Interviewer: The site on this bacterial PqqD family protein mixes acidic side chains with small, largely nonpolar helical residues. How can an antibody Fv accommodate both?

The target sequence is MAERTQPNKICRPREDLGIERIEDDLLILDKRNQKVHQLNTTASVIWANIIAGQETDGIVREIVETFDISPEVASQDVTRIVDEFCALGLLENPAEHSNH

The starting heavy and light chains are VH: EVKLHQSGAELVNPGASVKISCKAPGYTFHSNLMEWVKQRPGHGLEWIGEIDVRDGDTNYNEKFKDKATFTADTSSNTAYMQLSSLTSDDSAVYYCAKGRLQYWGQGTTVTVSS VL: DIELTQSPSSMYASLGERVTITCKASQDIYYQFNWFQQKPGKSPKTLIYHMGLLMDGVPSRFSGSGSGQDYSLIISSLEFEDMGIYYCLQLYNGQFTFGGGTKLELK

A model of the two together, with the target as the first chain:
Amino acid sequence: MAERTQPNKICRPREDLGIERIEDDLLILDKRNQKVHQLNTTASVIWANIIAGQETDGIVREIVETFDISPEVASQDVTRIVDEFCALGLLENPAEHSNH
Amino acid sequence: EVKLHQSGAELVNPGASVKISCKAPGYTFHSNLMEWVKQRPGHGLEWIGEIDVRDGDTNYNEKFKDKATFTADTSSNTAYMQLSSLTSDDSAVYYCAKGRLQYWGQGTTVTVSS
Amino acid sequence: DIELTQSPSSMYASLGERVTITCKASQDIYYQFNWFQQKPGKSPKTLIYHMGLLMDGVPSRFSGSGSGQDYSLIISSLEFEDMGIYYCLQLYNGQFTFGGGTKLELK
């Protein structure tokens, strides 16, 4: 049985997003879709690492070191939250983004 | 409430070596990196480097790669830093820290006698 | 290396005053930033980690702000126990660098 090679690369965040901070949370302002997304603490940290250019493995490591949770839990959280960012249209494939 | 306990103060001769220990709490600790920091009046704070206490992997600040050597004992959750070829410039307070510098040890003062 | 320019190097402030300490990075550091306090003869105590998250037990009068290259620590109403030296620290790119410190003294 062939194992699936899991991509370690995260699509780039959209460049037309606004970012604000309210207390411990980030607020993403999506003017294109006229939406505002308030990120909880974990999602806010993950988003900050994505815009810093971190890949999935690097983000998992930062979550483990920052919050002292198991690598398994951190990996599950990162995967889930990145999938949510994709579903919300906050992340784009670099090739799609370059379509001026 | 994370408490990092460092070994006691050291008074050492020039040219000698010293080994500083830093013990992390004994309960489950998923964070594996231990950072080391030097503080000296007039020179501020300087990051020396880090060690992954689980597998011994190290990352040194280039300034300290010929001065500091990190080791760890996974069974006791203890990290070590050895400073070699001591000079008066090595007189400082040395800290260990965990959690991306959220938690700091109490510091170990090293004094290199003149 | 990413340099942090912290200002002021020292300041006097009155009880109840709003205090702002700034730190400018030589490049974007994407919220990868800590603030810590150190009292004479004591070890550092981290106040704010990553993006402005408060450590447990740190009073809500402390907050962090900023983005890109420019970050600030704010004490909304100074208390006597807030005297000490404050440092910024950046964590971006796997190497840590520190600001020069700000000594906060009672006026």

Designer: It must find partners for the polar groups while fitting closely over the rest. Every structure and binding effect here comes from a computer model, not from measurement. Numbering runs sequentially along each chain.

Interviewer: What happens with heavy Glu50Gly and light Tyr49Asp? Glu50 has no lasting target contact, while Tyr49 rests against target Thr66.

Designer: The pair is predicted to weaken binding severely, and no reliable pose emerges. Aspartate may be a poor replacement for a ring beside an acidic surface, or glycine may destabilize the heavy chain. The starting design remains our template, the best so far.

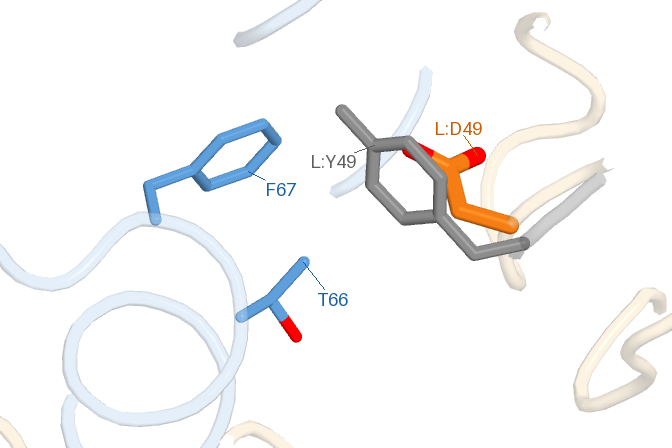
Light Tyr49Asp is overlaid on the earlier pose near target Thr66 and Phe67, with the old side chain gray, the new orange and target residues blue. Here and below, any dashes link polar atoms that lie close in one sampled model; the discussion ignores those that don't recur across predictions.

Interviewer: And light Leu53Thr? This CDR-L2 leucine lies against target Asp24, Thr41 and Phe67.

Designer: Predicted affinity falls. Threonine only grazes target Arg21, Asp24 and Thr41, so it is probably too short and polar to cover this patch.

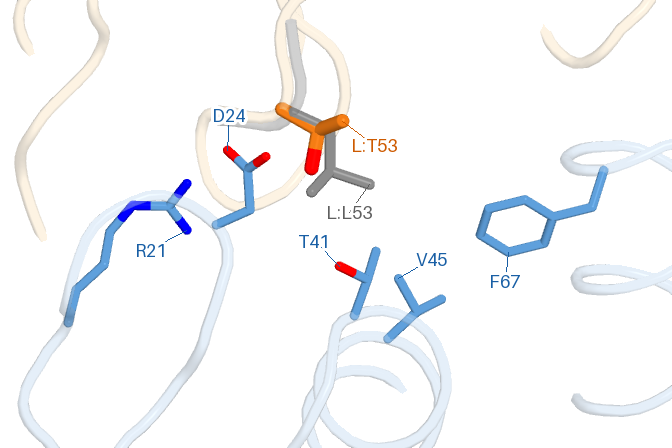
Light Leu53Thr is shown with target Asp24, Thr41 and Phe67.

Interviewer: How about light Tyr49Ile with light Met51Asn? Tyr49 touches target Thr66, and Met51 covers target Leu26, Ser44, Val45 and Ala48.

Designer: Predicted binding hardly changes, so the template stays. Ile49 scarcely reaches Thr66 and Asn51 gives up methionine's packing, but the backbones of light His50 and Asn51 hydrogen-bond to target Arg21, which may compensate.

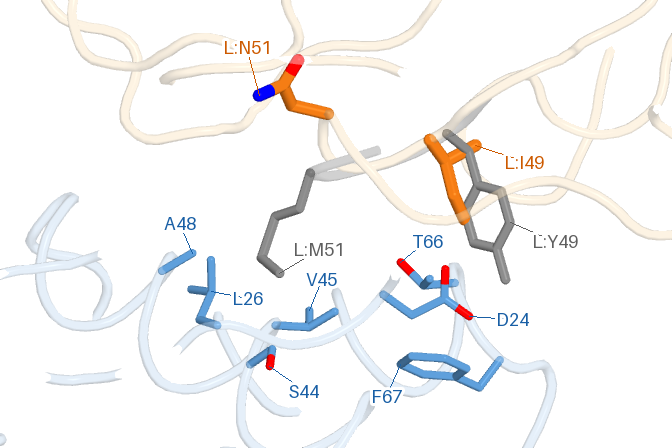
Light Met51Asn and Tyr49Ile appear with target Leu26, Val45 and Thr66.

Interviewer: Take heavy Gly99Arg with light Gln32His. Gly99 just brushes target Glu65, and Gln32 skims target Ala48 and Asn49.

Designer: Together they are predicted to strengthen binding, and this design becomes the template. Arg99 hydrogen-bonds to the backbone of target Thr66 and lies along target Phe67 and Asp68. His32 hydrogen-bonds to target Asn49 and Glu62. Both plausibly bring hydrogen-bond donors within reach of an acceptor-rich surface, though their shares cannot be separated.

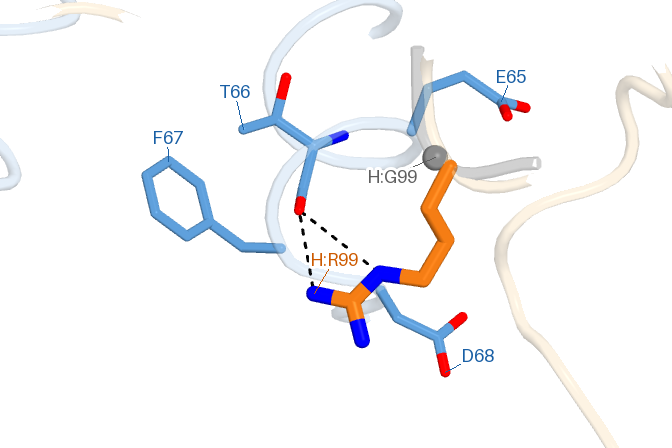
Heavy Gly99Arg is drawn with target Thr66, Phe67 and Asp68.

Interviewer: What of heavy Gln102Leu and light Leu53Ile? Gln102 hydrogen-bonds to the backbone of target Thr66, and Leu53 still meets target Asp24, Thr41 and Phe67.

Designer: The combination is predicted to be harmless, but it is not adopted. Leu102 cannot make that bond, and Ile53 keeps only Asp24 and Thr41. New backbone bonds from light His50 and Leu54, to target Arg21 and Asp24 respectively, may offset the losses.

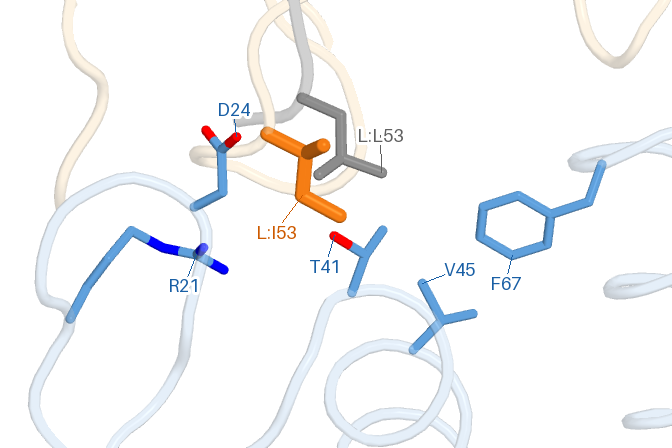
Light Leu53Ile is shown among target Asp24, Thr41 and Phe67.

Interviewer: Heavy Asn32 binds target Glu65 through its own backbone. What does Asn32Arg do?

Designer: Predicted affinity holds level, and the template stands. Arginine keeps the backbone bond but forms no salt bridge, suggesting that the main chain does the work here.

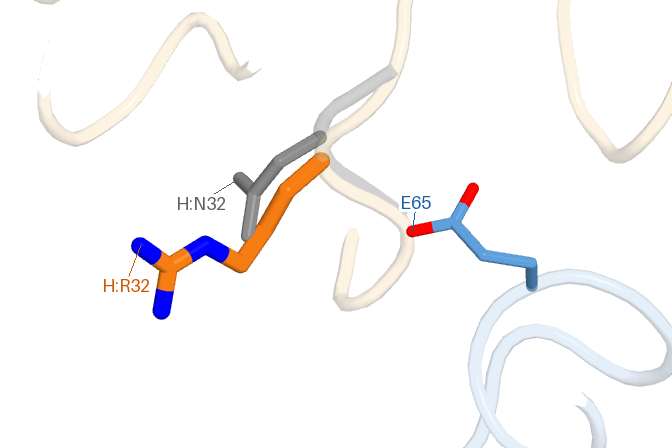
Heavy Asn32Arg appears beside target Glu65.

Interviewer: Consider light Leu53Ile with light Tyr92Met. Leu53 has the same three partners, and Tyr92 hydrogen-bonds to the backbone of target Ala52.

Designer: This is computed to be neutral, and neither substitution is kept. Ile53 again touches Asp24 and Thr41. Met92 leans on Ala52 and light Asn93 gains a hydrogen bond to target Gln54, perhaps an even trade.

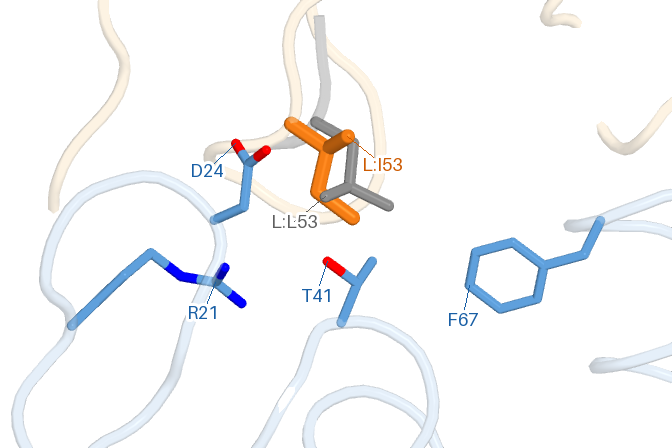
Light Leu53Ile is drawn near target Arg21, Asp24, Thr41 and Phe67.

Interviewer: And heavy His30Arg with light His32Asn? His30 sits against target Asp68, Ile69 and Ser70, its backbone bonded to Asp68. His32 bonds to target Asn49 and Glu62.

Designer: That pair is predicted to be harmful. Arg30 adds a bond to the Asp68 backbone but leaves Ser70, while Asn32 loses both of histidine's bonds. Asparagine's shorter reach is a plausible cause, though the arginine could contribute.

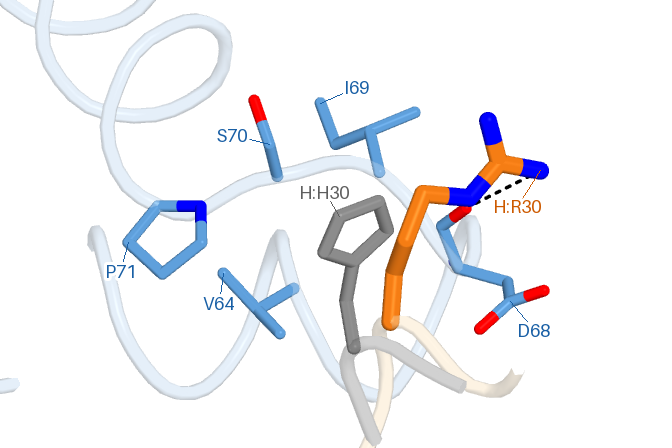
Heavy His30Arg is shown with target Asp68, Ile69 and Ser70.

Interviewer: Light Met51 now contacts target Leu26, Ser44 and Val45, with its backbone bonded to target Arg21. How does Met51Arg fare?

Designer: It is computed to be unfavorable. Arginine forms a salt bridge with target Asp24 and a hydrogen bond to the backbone of target Glu23, but abandons all of methionine's contacts. A long, charged side chain apparently fits poorly here, even with an acidic partner.

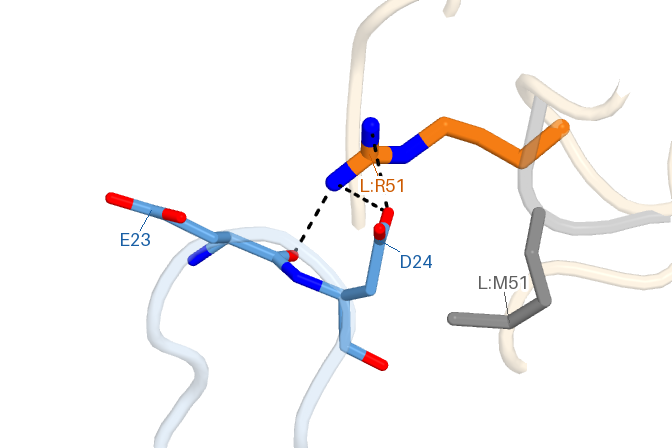
Light Met51Arg appears with target Glu23 and Asp24, the old binder overlaid on the new pose.

Interviewer: What about light Met51Leu, from those same contacts, plus heavy Arg100Lys? Arg100 salt-bridges target Glu62 and lies against target Glu65 and Thr66.

Designer: Predicted binding is essentially unchanged, as is the template. Leu51 reproduces methionine's contacts, and Lys100 keeps the salt bridge and the Glu65 contact. Each seems to preserve the relevant chemistry.

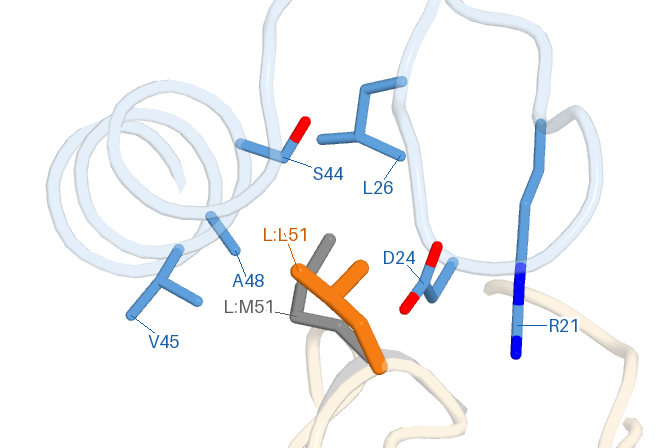
Light Met51Leu is drawn with target Arg21, Leu26, Ser44 and Val45.

Interviewer: Suppose light Met51Ala comes with light Phe96Leu. Met51 sits as before, and Phe96 has no persistent target contact.

Designer: Predicted affinity rises, and both enter the template. Ala51 only brushes target Arg21, Leu96 stays off the target, and the backbone of light His50 gains a bond to Arg21. The contacts do not really explain the gain. A smaller residue may let CDR-L2 settle, or Leu96 may act indirectly.

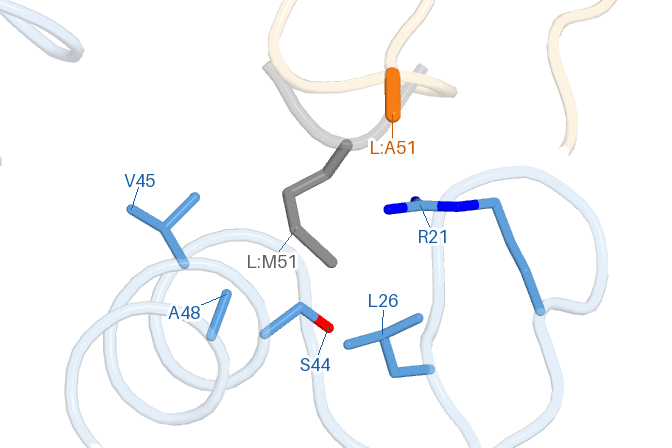
Light Met51Ala is shown with target Arg21, Leu26 and Val45.

Interviewer: How do heavy Arg99Gly and light Gly52Leu do? Arg99 engages target Thr66, Phe67 and Asp68, while Gly52 grazes target Arg21, Glu23 and Asp24.

Designer: They are predicted to weaken binding sharply. Gly99 loses those contacts. Leu52 bonds to Arg21 through its backbone and reaches target Leu26, but light Tyr31 loses Leu26 and light His50 loses Arg21. Both the missing arginine and crowding by leucine could matter.

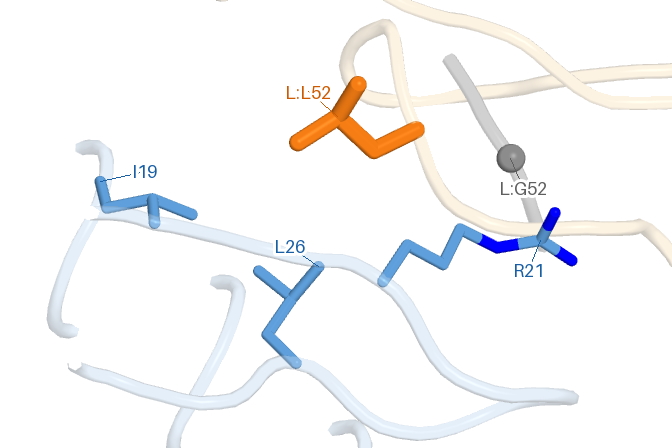
Light Gly52Leu appears with target Ile19, Arg21 and Leu26.

Interviewer: And heavy Leu33Tyr with heavy Gln102Gly? Leu33 holds target Glu65 by packing and a backbone bond, and Gln102 bonds to the backbone of target Thr66.

Designer: The design is computed to be unfavorable. Tyr33 keeps Glu65 and adds target Arg61, but Gly102 loses contact, and heavy Arg100 slips off Thr66. Since leucine at heavy 102 is tolerated in another pair, the lost bond may matter less than glycine's flexibility or tyrosine's bulk.

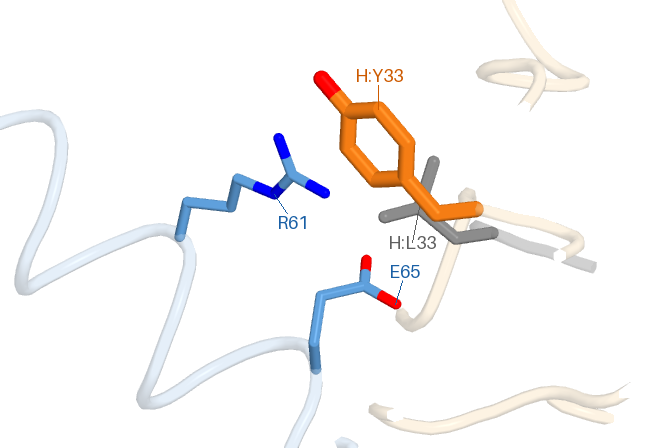
Heavy Leu33Tyr is drawn beside target Arg61 and Glu65.

Interviewer: Light Tyr30 in CDR-L1 rests on target Ile51 and Ala52. What follows from Tyr30Leu?

Designer: Predicted affinity falls steeply. Leucine touches the same two residues, but light His32 loses its bond to target Glu62, and heavy Arg100 leaves target Thr66. The broad ring may position the wider interface in a way leucine cannot.

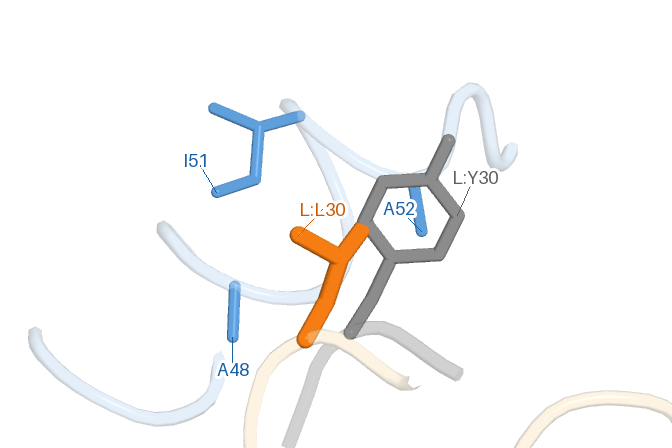
Light Tyr30Leu is shown with target Ala48, Ile51 and Ala52.

Interviewer: What about light Leu53Ile alone? In this template, Leu53 contacts target Asp24 and Thr41.

Designer: It is predicted to be helpful and joins the template. Isoleucine has the same partners, so any explanation is tentative, but its branching may fit more snugly. Its earlier neutral appearances involve a second substitution and a template with light Met51, either of which could mask a benefit.

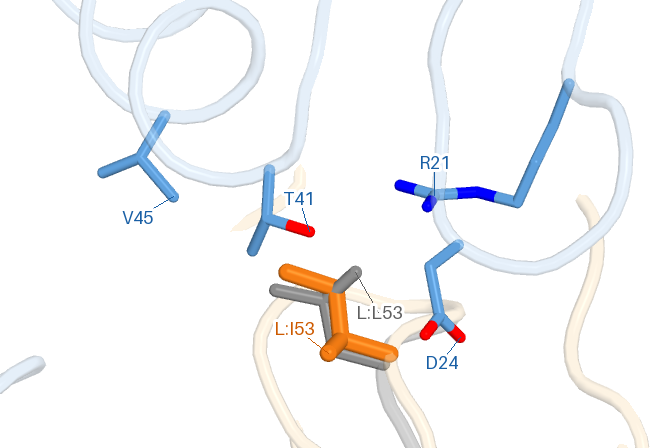
Light Leu53Ile appears with target Asp24, Thr41 and Val45.

Interviewer: Take heavy Arg99Trp with light Tyr92Leu. Arg99 still engages target Thr66, Phe67 and Asp68, and Tyr92 only skims target Ala52 and Gln54.

Designer: This is predicted to be very harmful, leaving no trustworthy pose. Replacing a flexible cation with a rigid, bulky ring near Asp68 is the likelier cause, since methionine is tolerated at light 92, but neither substitution is isolated.

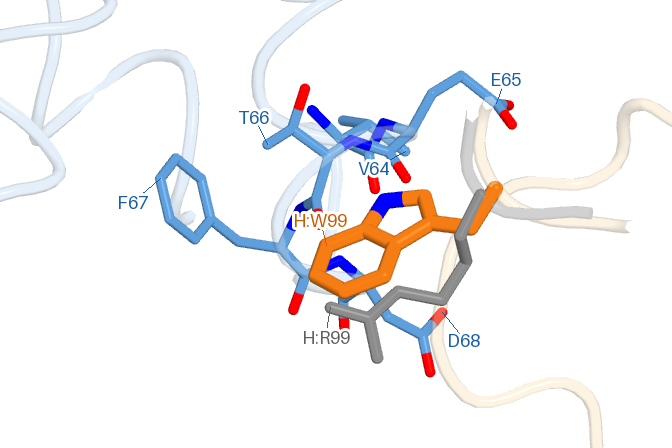
Heavy Arg99Trp is overlaid on the earlier pose near target Thr66, Phe67 and Asp68.

Interviewer: And light Tyr31Ser? Tyr31 lies against target Leu26 and Ala48.

Designer: It is predicted to weaken binding greatly. Serine merely grazes target Arg21, light His32 loses target Glu62, and light Ile53 loses target Asp24. The ring probably bridges strand and helix while steadying its neighbors.

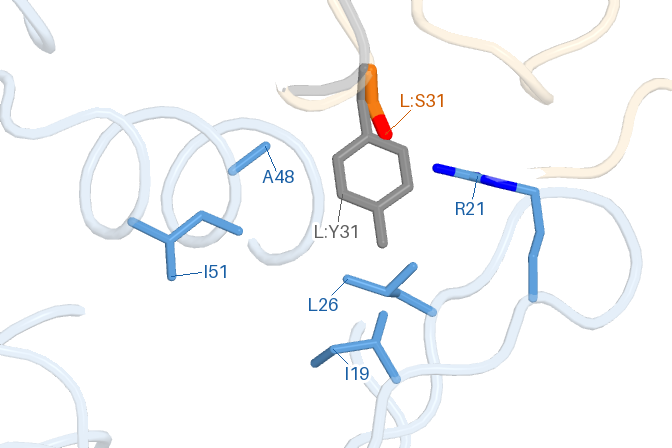
Light Tyr31Ser is drawn with target Arg21, Leu26 and Ala48.

Interviewer: Which design is best overall?

Designer: The one carrying heavy Gly99Arg and light Gln32His, Met51Ala, Leu53Ile and Phe96Leu. Its modelled interface is confident, and its predicted binding is far stronger than the starting design's.

Its sequences are VH: EVKLHQSGAELVNPGASVKISCKAPGYTFHSNLMEWVKQRPGHGLEWIGEIDVRDGDTNYNEKFKDKATFTADTSSNTAYMQLSSLTSDDSAVYYCAKRRLQYWGQGTTVTVSS VL: DIELTQSPSSMYASLGERVTITCKASQDIYYHFNWFQQKPGKSPKTLIYHAGILMDGVPSRFSGSGSGQDYSLIISSLEFEDMGIYYCLQLYNGQLTFGGGTKLELK

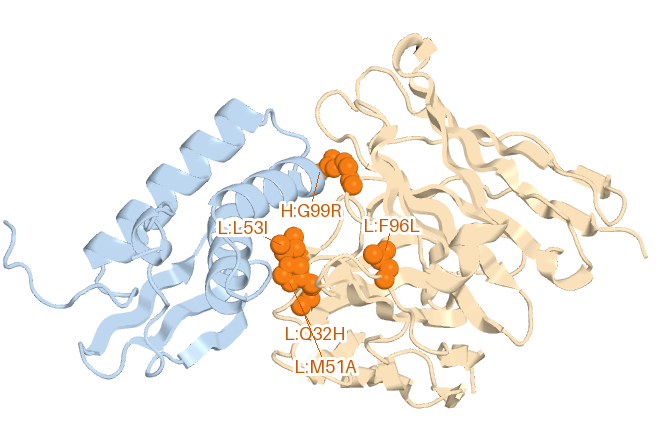
The whole complex is shown with the target pale blue, the binder pale orange and the substituted side chains as orange spheres.

Interviewer: So what does this target want from a binder?

Designer: The predictions favor tyrosines at light 30 and 31, covering target Ile51, Ala52, Leu26 and Ala48, and isoleucine at light 53 against target Asp24 and Thr41. On the acidic side, they favor arginine at heavy 99 along target Thr66 to Asp68, a positive residue at heavy 100 for target Glu62, and histidine at light 32 for target Asn49 and Glu62. Heavy 30 to 33 hold target Glu65 and Asp68 largely through backbone bonds. Light 51 accepts uncharged residues, with alanine favored alongside light Leu96. These preferences at heavy 99 and 100 and light 32 and 51 rest on paired substitutions.

The clearest things to avoid are replacing either CDR-L1 tyrosine with a smaller residue, threonine at light 53 and arginine at light 51. Less certainly, the predictions disfavor aspartate at light 49, bulk at light 52, and glycine or tryptophan at heavy 99.